The target is a DUF2528 family protein from Burkholderia, possibly a single domain of it: MKKIYELTYADGYRMKVEIDHSIMTDEQLHEINSFWGGAASRAARDGVLNAVLMMFCTTFMDACIEFMDPVAAFDKGDIEGWPPISGTHGIRVVDFEPFDFEPENVDVREVM

The starting binder is an antibody Fv: VH: EVQLQQSGAELVKPGASVKLSCKASGYTSTYPYIHWVKQRPGRGLEWIGRINLNSGSTKYNEKFKSKATLTVDKPSSTAYMQLSSLTSEDSAVYYCARTEFLGTTKLDYWGQGTTLTVSS VL: QAVVTQESALTTSPGETVTLTCRSSTGAVTGAHLANWVQEKPDHLFTGLIGGTSNRVPGVPARFSGSLIGNKAALTITGAQTEDEAIYFCALYSDGIFVFGGGTKLTVL

Predicted complex (target, then binder):
């Protein structure tokens, strides 16, 4: 019924989402996946659930850069092609790392 | 109840532009989409494009990208389609139809149609 | 761009079961295409029947059902009625756009 998935972008960014499979059915997952180009190949390669979750993670990361409150941005409909993510549509963000784009986190080294 | 009310019939000259409207009323979800569809006799239906009533985001059929421009007036929940450089090939009945995102990717409600006649 | 193909015309009788089909030039129709079925009755009266392959629009009679049969989307009318005489369009959804078929004229005699 409800399952929690940990999404990891490379080795750096992590978040957790809860999927209520009684609401977020395969048909609902296809609605999300098919909104974007390349849907058939993503579903064939990864399965429709993983295709959606993989796109969600990168979309959420982009929202963290663009918006002060990325969860609110999804819930207000500011993020095209995605439902609210507070659980009413079967997807709920449980936990996510803050996205920290500060100069202090840049390492500099000379090469050669 | 969701209703789509379209503007009245138009008679225009070749080379002109026209702006058709589709007013949505009743219950709508967070992501209401209005789709525009062209019907000519014996030619079936052609999907022109869609617009998000909340964000104004658009997607077009490649065939219509240089012909149609979709806009929205969010306070009135009215979608518009402007057709430019009109020719006799643009004479048709134009429909708006809606889908709601998630659980309703269905063209469920249709407007009554607007007849456009381009006459030389 | 995909071409969506339907039977041009079908004839049935009241009480019979009839199935309309919808195929894509690009390959098999799957759940990802979220097939839609729309009815056109005289005087340009359009009514959505089904989307997401099999989900009926609220208020549509239960005799209308949608499915995938082989590589095609299908609309089945179980126990056709005389008021079901109409043109039926399918539309396939992919990459955020719909492509309509040419429509099937259903005659109920």

Binder residues are marked HC (heavy chain) or LC (light chain) and numbered sequentially along each chain; unmarked residues are the target's. The site combines a helical stretch bearing Glu27, His30, Glu31, Ser34 and Phe35 with loops at Trp36–Gly38 and Glu80–Pro84. CDR-H3 reaches both Glu31 and Pro83, while the light chain lies along His30 and Ser34.

All structures and binding effects here are predicted by computation rather than measured. Each trial is compared with the reference, the best design so far.

## Trial 1: HC 50 and LC 52

With histidine in place of HC Arg50 and glutamate in place of LC Gly52, predicted affinity decreases. No reliable pose emerges. The shorter histidine may lose the arginine's packing on Phe35, and the glutamate may repel nearby Glu27.

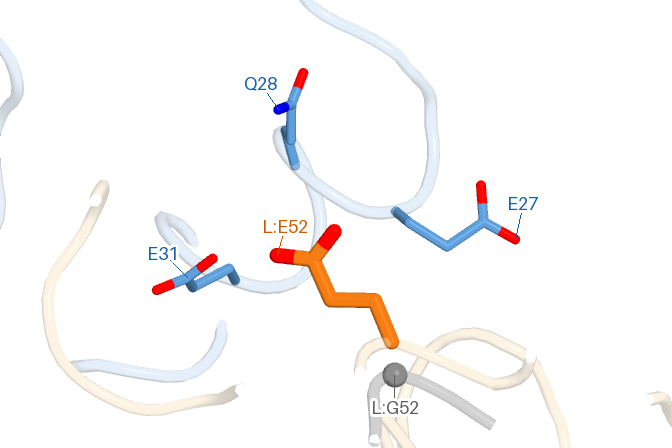
Glutamate in place of LC Gly52 near Glu27, Gln28 and Glu31, with the old residue gray, the new orange and the target blue. Each close-up shows one of several predicted models, with close polar atoms joined by dashes; the text follows the consensus of the predictions, so the two can differ.

## Trial 2: HC 104

Isoleucine in place of HC Thr104 is predicted to boost binding. Threonine only grazes Glu31, whereas isoleucine packs against Glu27 and hydrogen-bonds to Glu31 through its backbone. The larger, nonpolar side chain probably rests on the glutamate's methylene groups, outweighing some contacts lost elsewhere. This design becomes the reference.

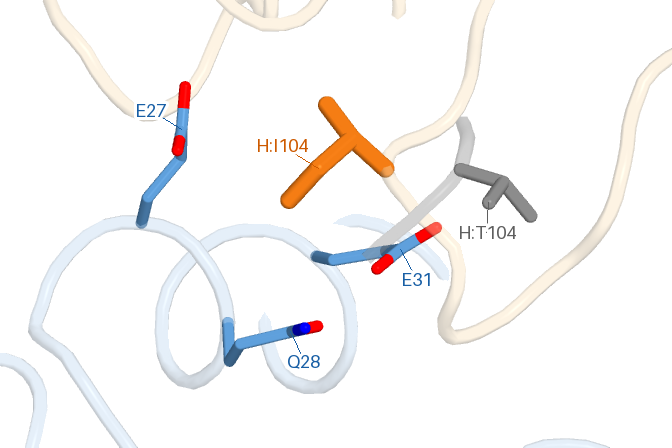
Isoleucine in place of HC Thr104, with Glu27, Gln28 and Glu31.

## Trial 3: LC 32 and 34

Glycine in place of LC Ala32, with histidine in place of LC Leu34, is predicted to be very harmful. The complex cannot be modelled confidently. Glycine may loosen a backbone that bonds to Ser34, and polar histidine may fit poorly where leucine covers His30, Glu31 and Ser34.

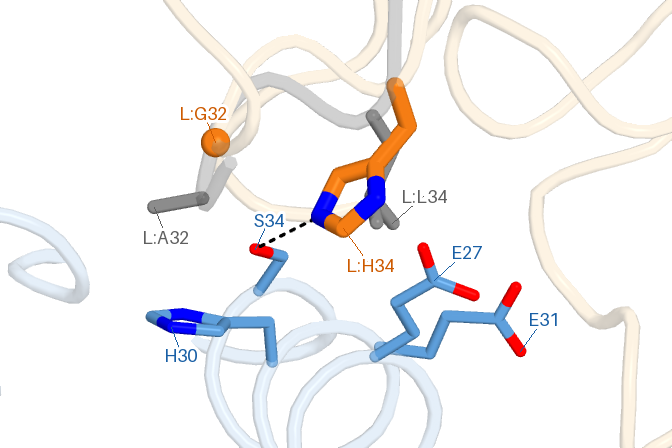
Glycine in place of LC Ala32 and histidine in place of LC Leu34, with His30, Glu31 and Ser34.

## Trial 4: HC 31 and LC 32

With isoleucine in place of HC Tyr31 and valine in place of LC Ala32, the modelled interface improves. The tyrosine's hydrogen bond to the Trp82 backbone disappears, and isoleucine makes no lasting contact. Valine keeps the backbone bond to Ser34 and reaches Ala40, a natural nonpolar partner. HC Asn52 and HC Ser55 also gain bonds to Glu80. Neither mutation can be credited alone, and both enter the reference.

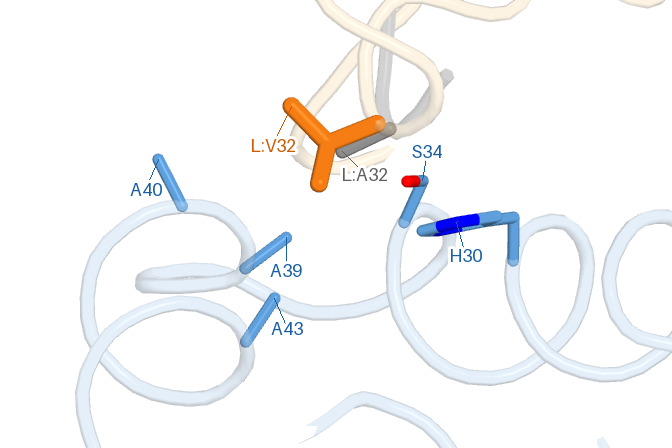
Valine in place of LC Ala32, with Ser34, Ala39 and Ala40.

## Trial 5: LC 96

Leucine in place of LC Gly96 is predicted to diminish binding. It packs on Trp36 but gives up glycine's backbone bonds to Ser34 and Phe35, while HC Tyr33 and HC Arg50 lose their hold on Phe35. A side chain here seems to prevent the two backbones from meeting.

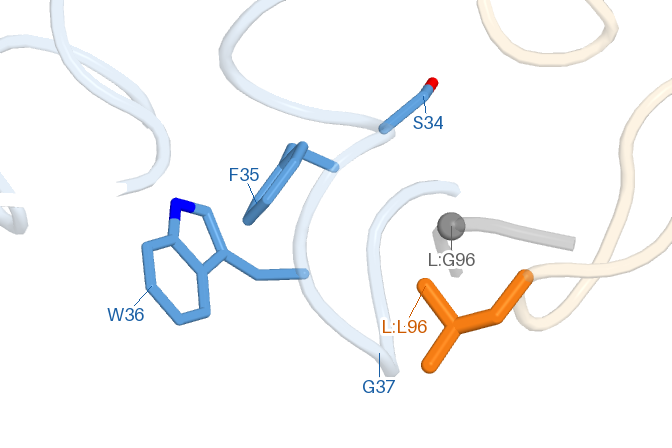
Leucine in place of LC Gly96, with Ser34, Phe35 and Trp36.

## Trial 6: HC 102 and LC 32

Given phenylalanine in place of HC Leu102 and threonine in place of LC Val32, predicted affinity decreases sharply. No dependable pose remains. The leucine nestles among Gln28, Glu31, Ile32, Pro83 and His89, a space that may not suit a rigid ring. Threonine keeps valine's shape but brings a hydroxyl to the nonpolar contact with Ala40.

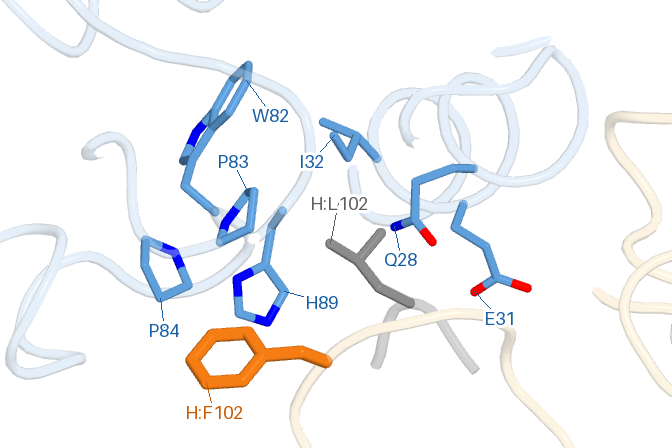
Phenylalanine in place of HC Leu102, with Gln28, Ile32, Pro83 and His89.

## Trial 7: HC 102 and LC 95

Threonine in place of HC Leu102 and tyrosine in place of LC Asp95 are together predicted to be very harmful. The pose is uncertain. Threonine probably underfills the leucine's pocket, and tyrosine may be unable to reproduce the compact aspartate's bonds to the Gly38 and Ala39 backbone.

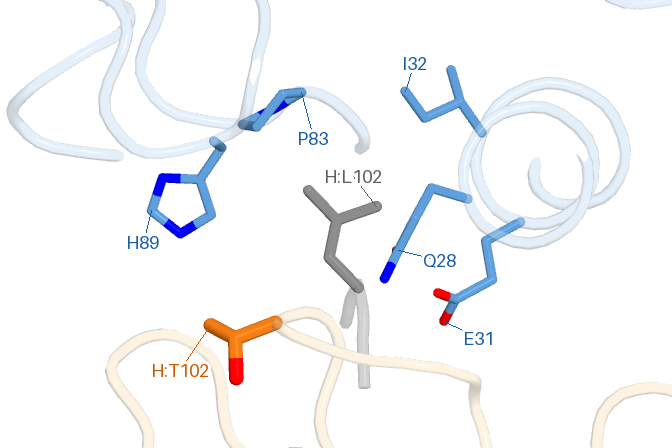
Threonine in place of HC Leu102, laid onto the earlier pose, with Ile32, Pro83 and His89.

## Trial 8: HC 101 and LC 95

Methionine in place of HC Phe101, with tyrosine in place of LC Asp95, is predicted to diminish binding greatly. Again the binder finds no convincing position. Flexible methionine lacks the flat face that phenylalanine presents to Gly81, Trp82 and Pro83, but the tyrosine, shared with the previous trial, could account for the loss.

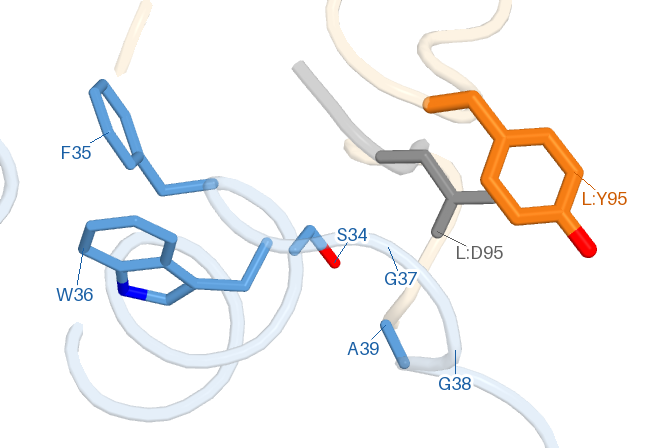
Tyrosine in place of LC Asp95, with Ser34, Gly37, Gly38 and Ala39.

## Trial 9: HC 102 and 104

With valine in place of HC Leu102 and proline in place of HC Ile104, the modelled interface deteriorates severely. Valine retains only Pro83 of the leucine's partners. Proline packs on Phe35 instead of Glu27 and, having no amide hydrogen, cannot donate a backbone bond to Glu31. CDR-H2 also loses its contacts with Glu80, suggesting that the disturbance spreads.

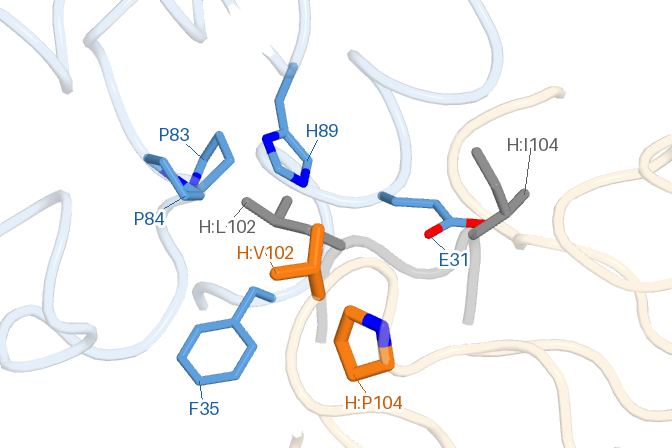
Valine in place of HC Leu102 and proline in place of HC Ile104, with the old binder laid onto the new pose beside Glu31, Phe35 and Pro83.

## Trial 10: HC 57 and LC 31

Asparagine in place of HC Ser57 and leucine in place of LC Gly31 are together predicted to boost binding greatly. Asparagine packs on Glu80 as serine does. Leucine lies against His30, which glycine hardly reaches. Elsewhere, HC Gly103 gains a backbone bond to Glu31 and LC Asn55 bonds to Glu27. Covering the histidine ring is a plausible source of the gain, though neither mutation is tested alone. Both join the reference.

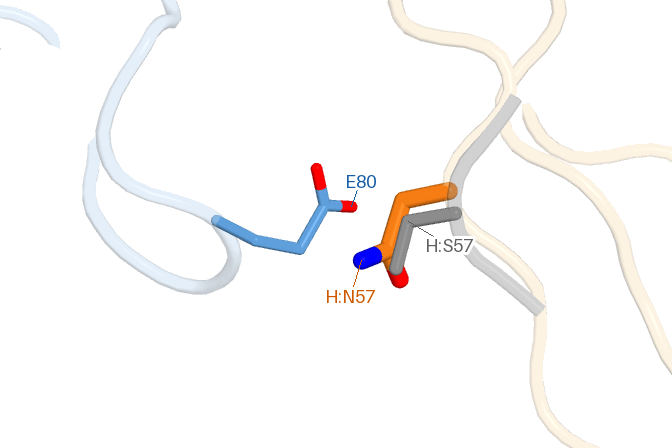
Asparagine in place of HC Ser57, with Glu80.

## Trial 11: LC 93

Phenylalanine in place of LC Tyr93 is predicted to be harmless, leaving binding about the same. The ring still packs on Ser34 and now touches Phe35, so the hydroxyl appears dispensable. The reference keeps tyrosine.

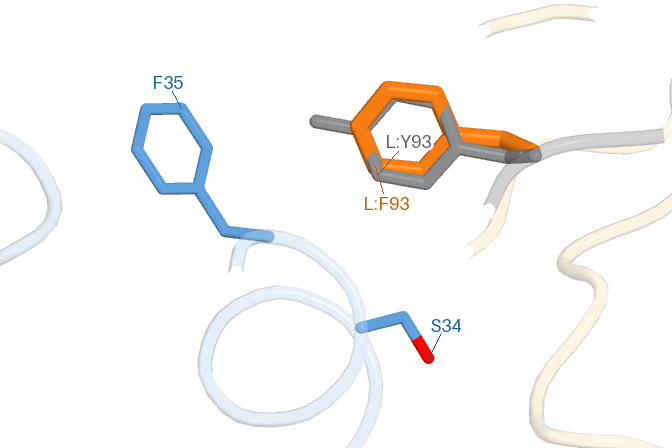
Phenylalanine in place of LC Tyr93, with Ser34 and Phe35.

## Trial 12: LC 31 and 34

With threonine in place of LC Leu31 and arginine in place of LC Leu34, predicted affinity decreases steeply. Arginine forms salt bridges with Glu27 and Glu31, yet His30 loses the packing of both leucines. HC Leu102 and HC Gly103 also lose their backbone bonds to Glu31. The new charge pairing apparently cannot repay these losses.

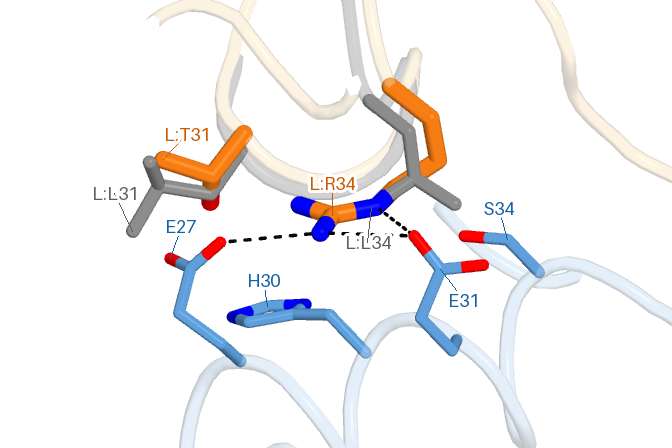
Threonine in place of LC Leu31 and arginine in place of LC Leu34, with Glu27, His30 and Glu31.

## Trial 13: LC 31 and 95

The modelled interface deteriorates markedly with serine in place of LC Leu31 and tyrosine in place of LC Asp95. Serine still touches His30, though it offers less surface. Tyrosine adds packing on Trp36 but lacks the aspartate's bond to the Gly37 backbone, and neighbouring LC Gly96 loses its bond to Phe35. As in trial 5, reaching Trp36 seems a poor exchange for backbone bonds.

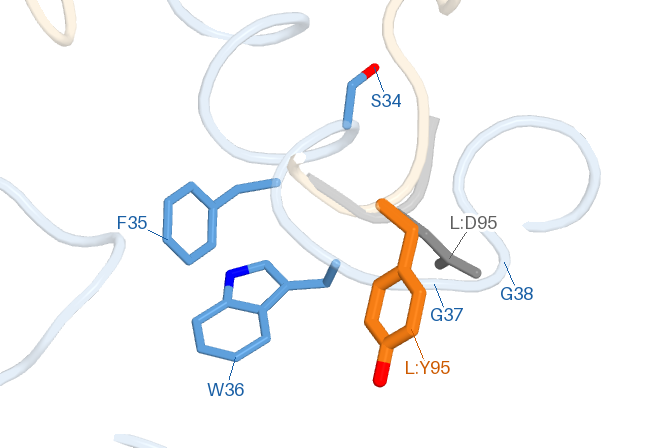
Tyrosine in place of LC Asp95, with Ser34, Phe35, Trp36 and Gly37.

## Trial 14: HC 102 and LC 34

Phenylalanine in place of HC Leu102, with alanine in place of LC Leu34, is predicted to be very harmful. No trustworthy pose results. The ring may crowd the pocket by Ile32, while alanine is probably too short to span His30, Glu31 and Ser34.

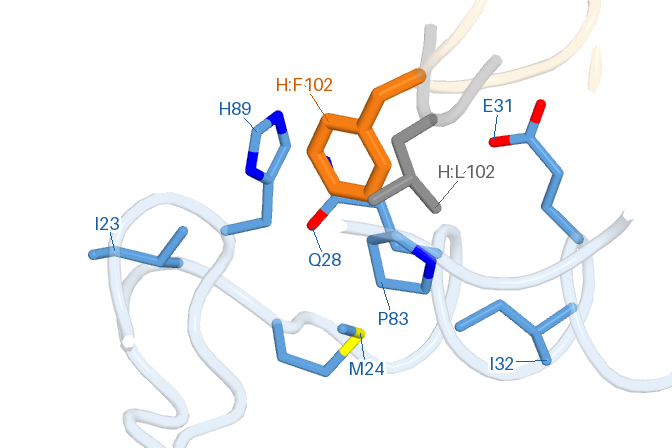
Phenylalanine in place of HC Leu102, laid onto the earlier pose, with Gln28, Ile32, Pro83 and His89.

## Trial 15: HC 102 and LC 34

Arginine in place of HC Leu102 and valine in place of LC Leu34 are predicted to diminish binding severely. Arginine bonds to Gln28 and forms a salt bridge with Glu31, but leaves Pro83 and His89. Valine touches only Glu31. The pose shifts, and HC Asn52 and HC Ser55 lose their bonds to Glu80. Once more, a salt bridge does not appear to make up for lost fit.

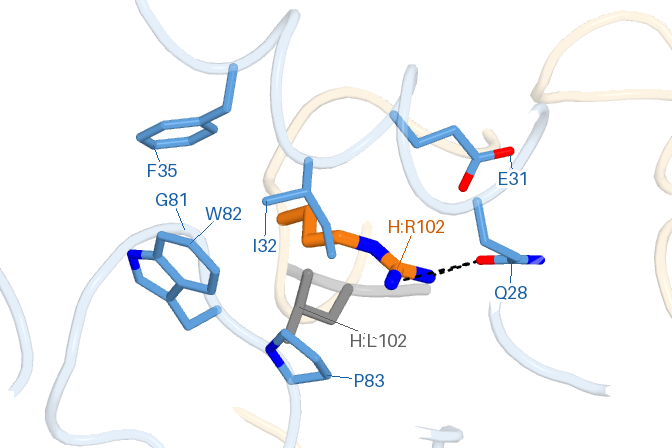
Arginine in place of HC Leu102, with the old binder laid onto the new pose beside Gln28, Glu31, Ile32 and Pro83.

## Trial 16: HC 105 and LC 34

With asparagine in place of HC Thr105 and threonine in place of LC Leu34, predicted affinity decreases greatly. The pose cannot be resolved with confidence. HC Thr105 bonds to Glu31 through both backbone and hydroxyl, a geometry asparagine may not match, and threonine offers less nonpolar cover than leucine.

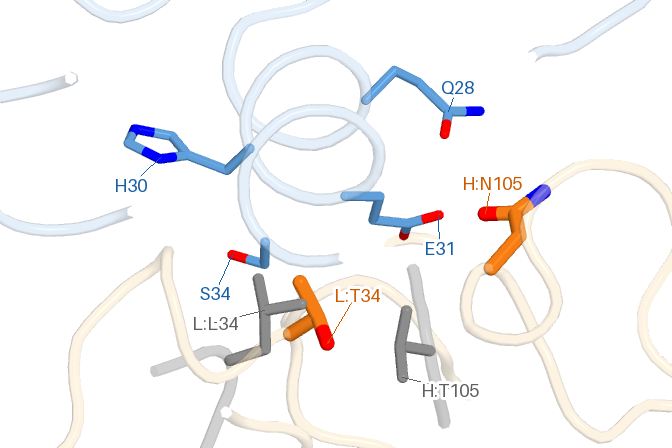
Asparagine in place of HC Thr105 and threonine in place of LC Leu34, with His30, Glu31 and Ser34.

## What the target favors

The best design is that of trial 10: VH: EVQLQQSGAELVKPGASVKLSCKASGYTSTIPYIHWVKQRPGRGLEWIGRINLNSGNTKYNEKFKSKATLTVDKPSSTAYMQLSSLTSEDSAVYYCARTEFLGITKLDYWGQGTTLTVSS VL: QAVVTQESALTTSPGETVTLTCRSSTGAVTLVHLANWVQEKPDHLFTGLIGGTSNRVPGVPARFSGSLIGNKAALTITGAQTEDEAIYFCALYSDGIFVFGGGTKLTVL

It carries HC Ile31, HC Asn57, HC Ile104, LC Leu31 and LC Val32. Its interface is modelled confidently, and it is predicted to bind far better than the starting antibody.

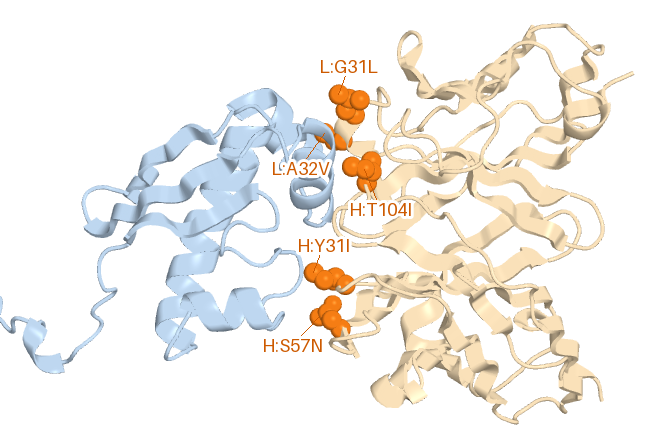
The final complex, with the target pale blue, the binder pale orange and the side chains that differ from the start as orange spheres.

The predictions favor a hydrogen-bonded core surrounded by well-fitted nonpolar side chains. The backbone of HC 102–105 and the HC Thr105 hydroxyl hold Glu31, while HC Tyr33, HC Asn52 and HC Ser55 bond to Glu80. Glycine at LC 96 and aspartate at LC 95 suit the close approach to the Ser34–Gly37 backbone.

Around these bonds, the models favor leucine at HC 102 between Ile32 and Pro83, phenylalanine at HC 101 against Gly81–Pro83, and leucines at LC 31 and 34 over His30. Isoleucine at HC 104 covers Glu27, valine at LC 32 reaches Ala40, and LC 93 accepts either tyrosine or phenylalanine.

The predictions disfavor bulk at LC 95 and 96, and trading packing for salt bridges despite the acidic surface. Every replacement of HC Leu102, LC Leu34 or LC Asp95 fares far worse, though always alongside a second mutation, so their individual importance remains an inference.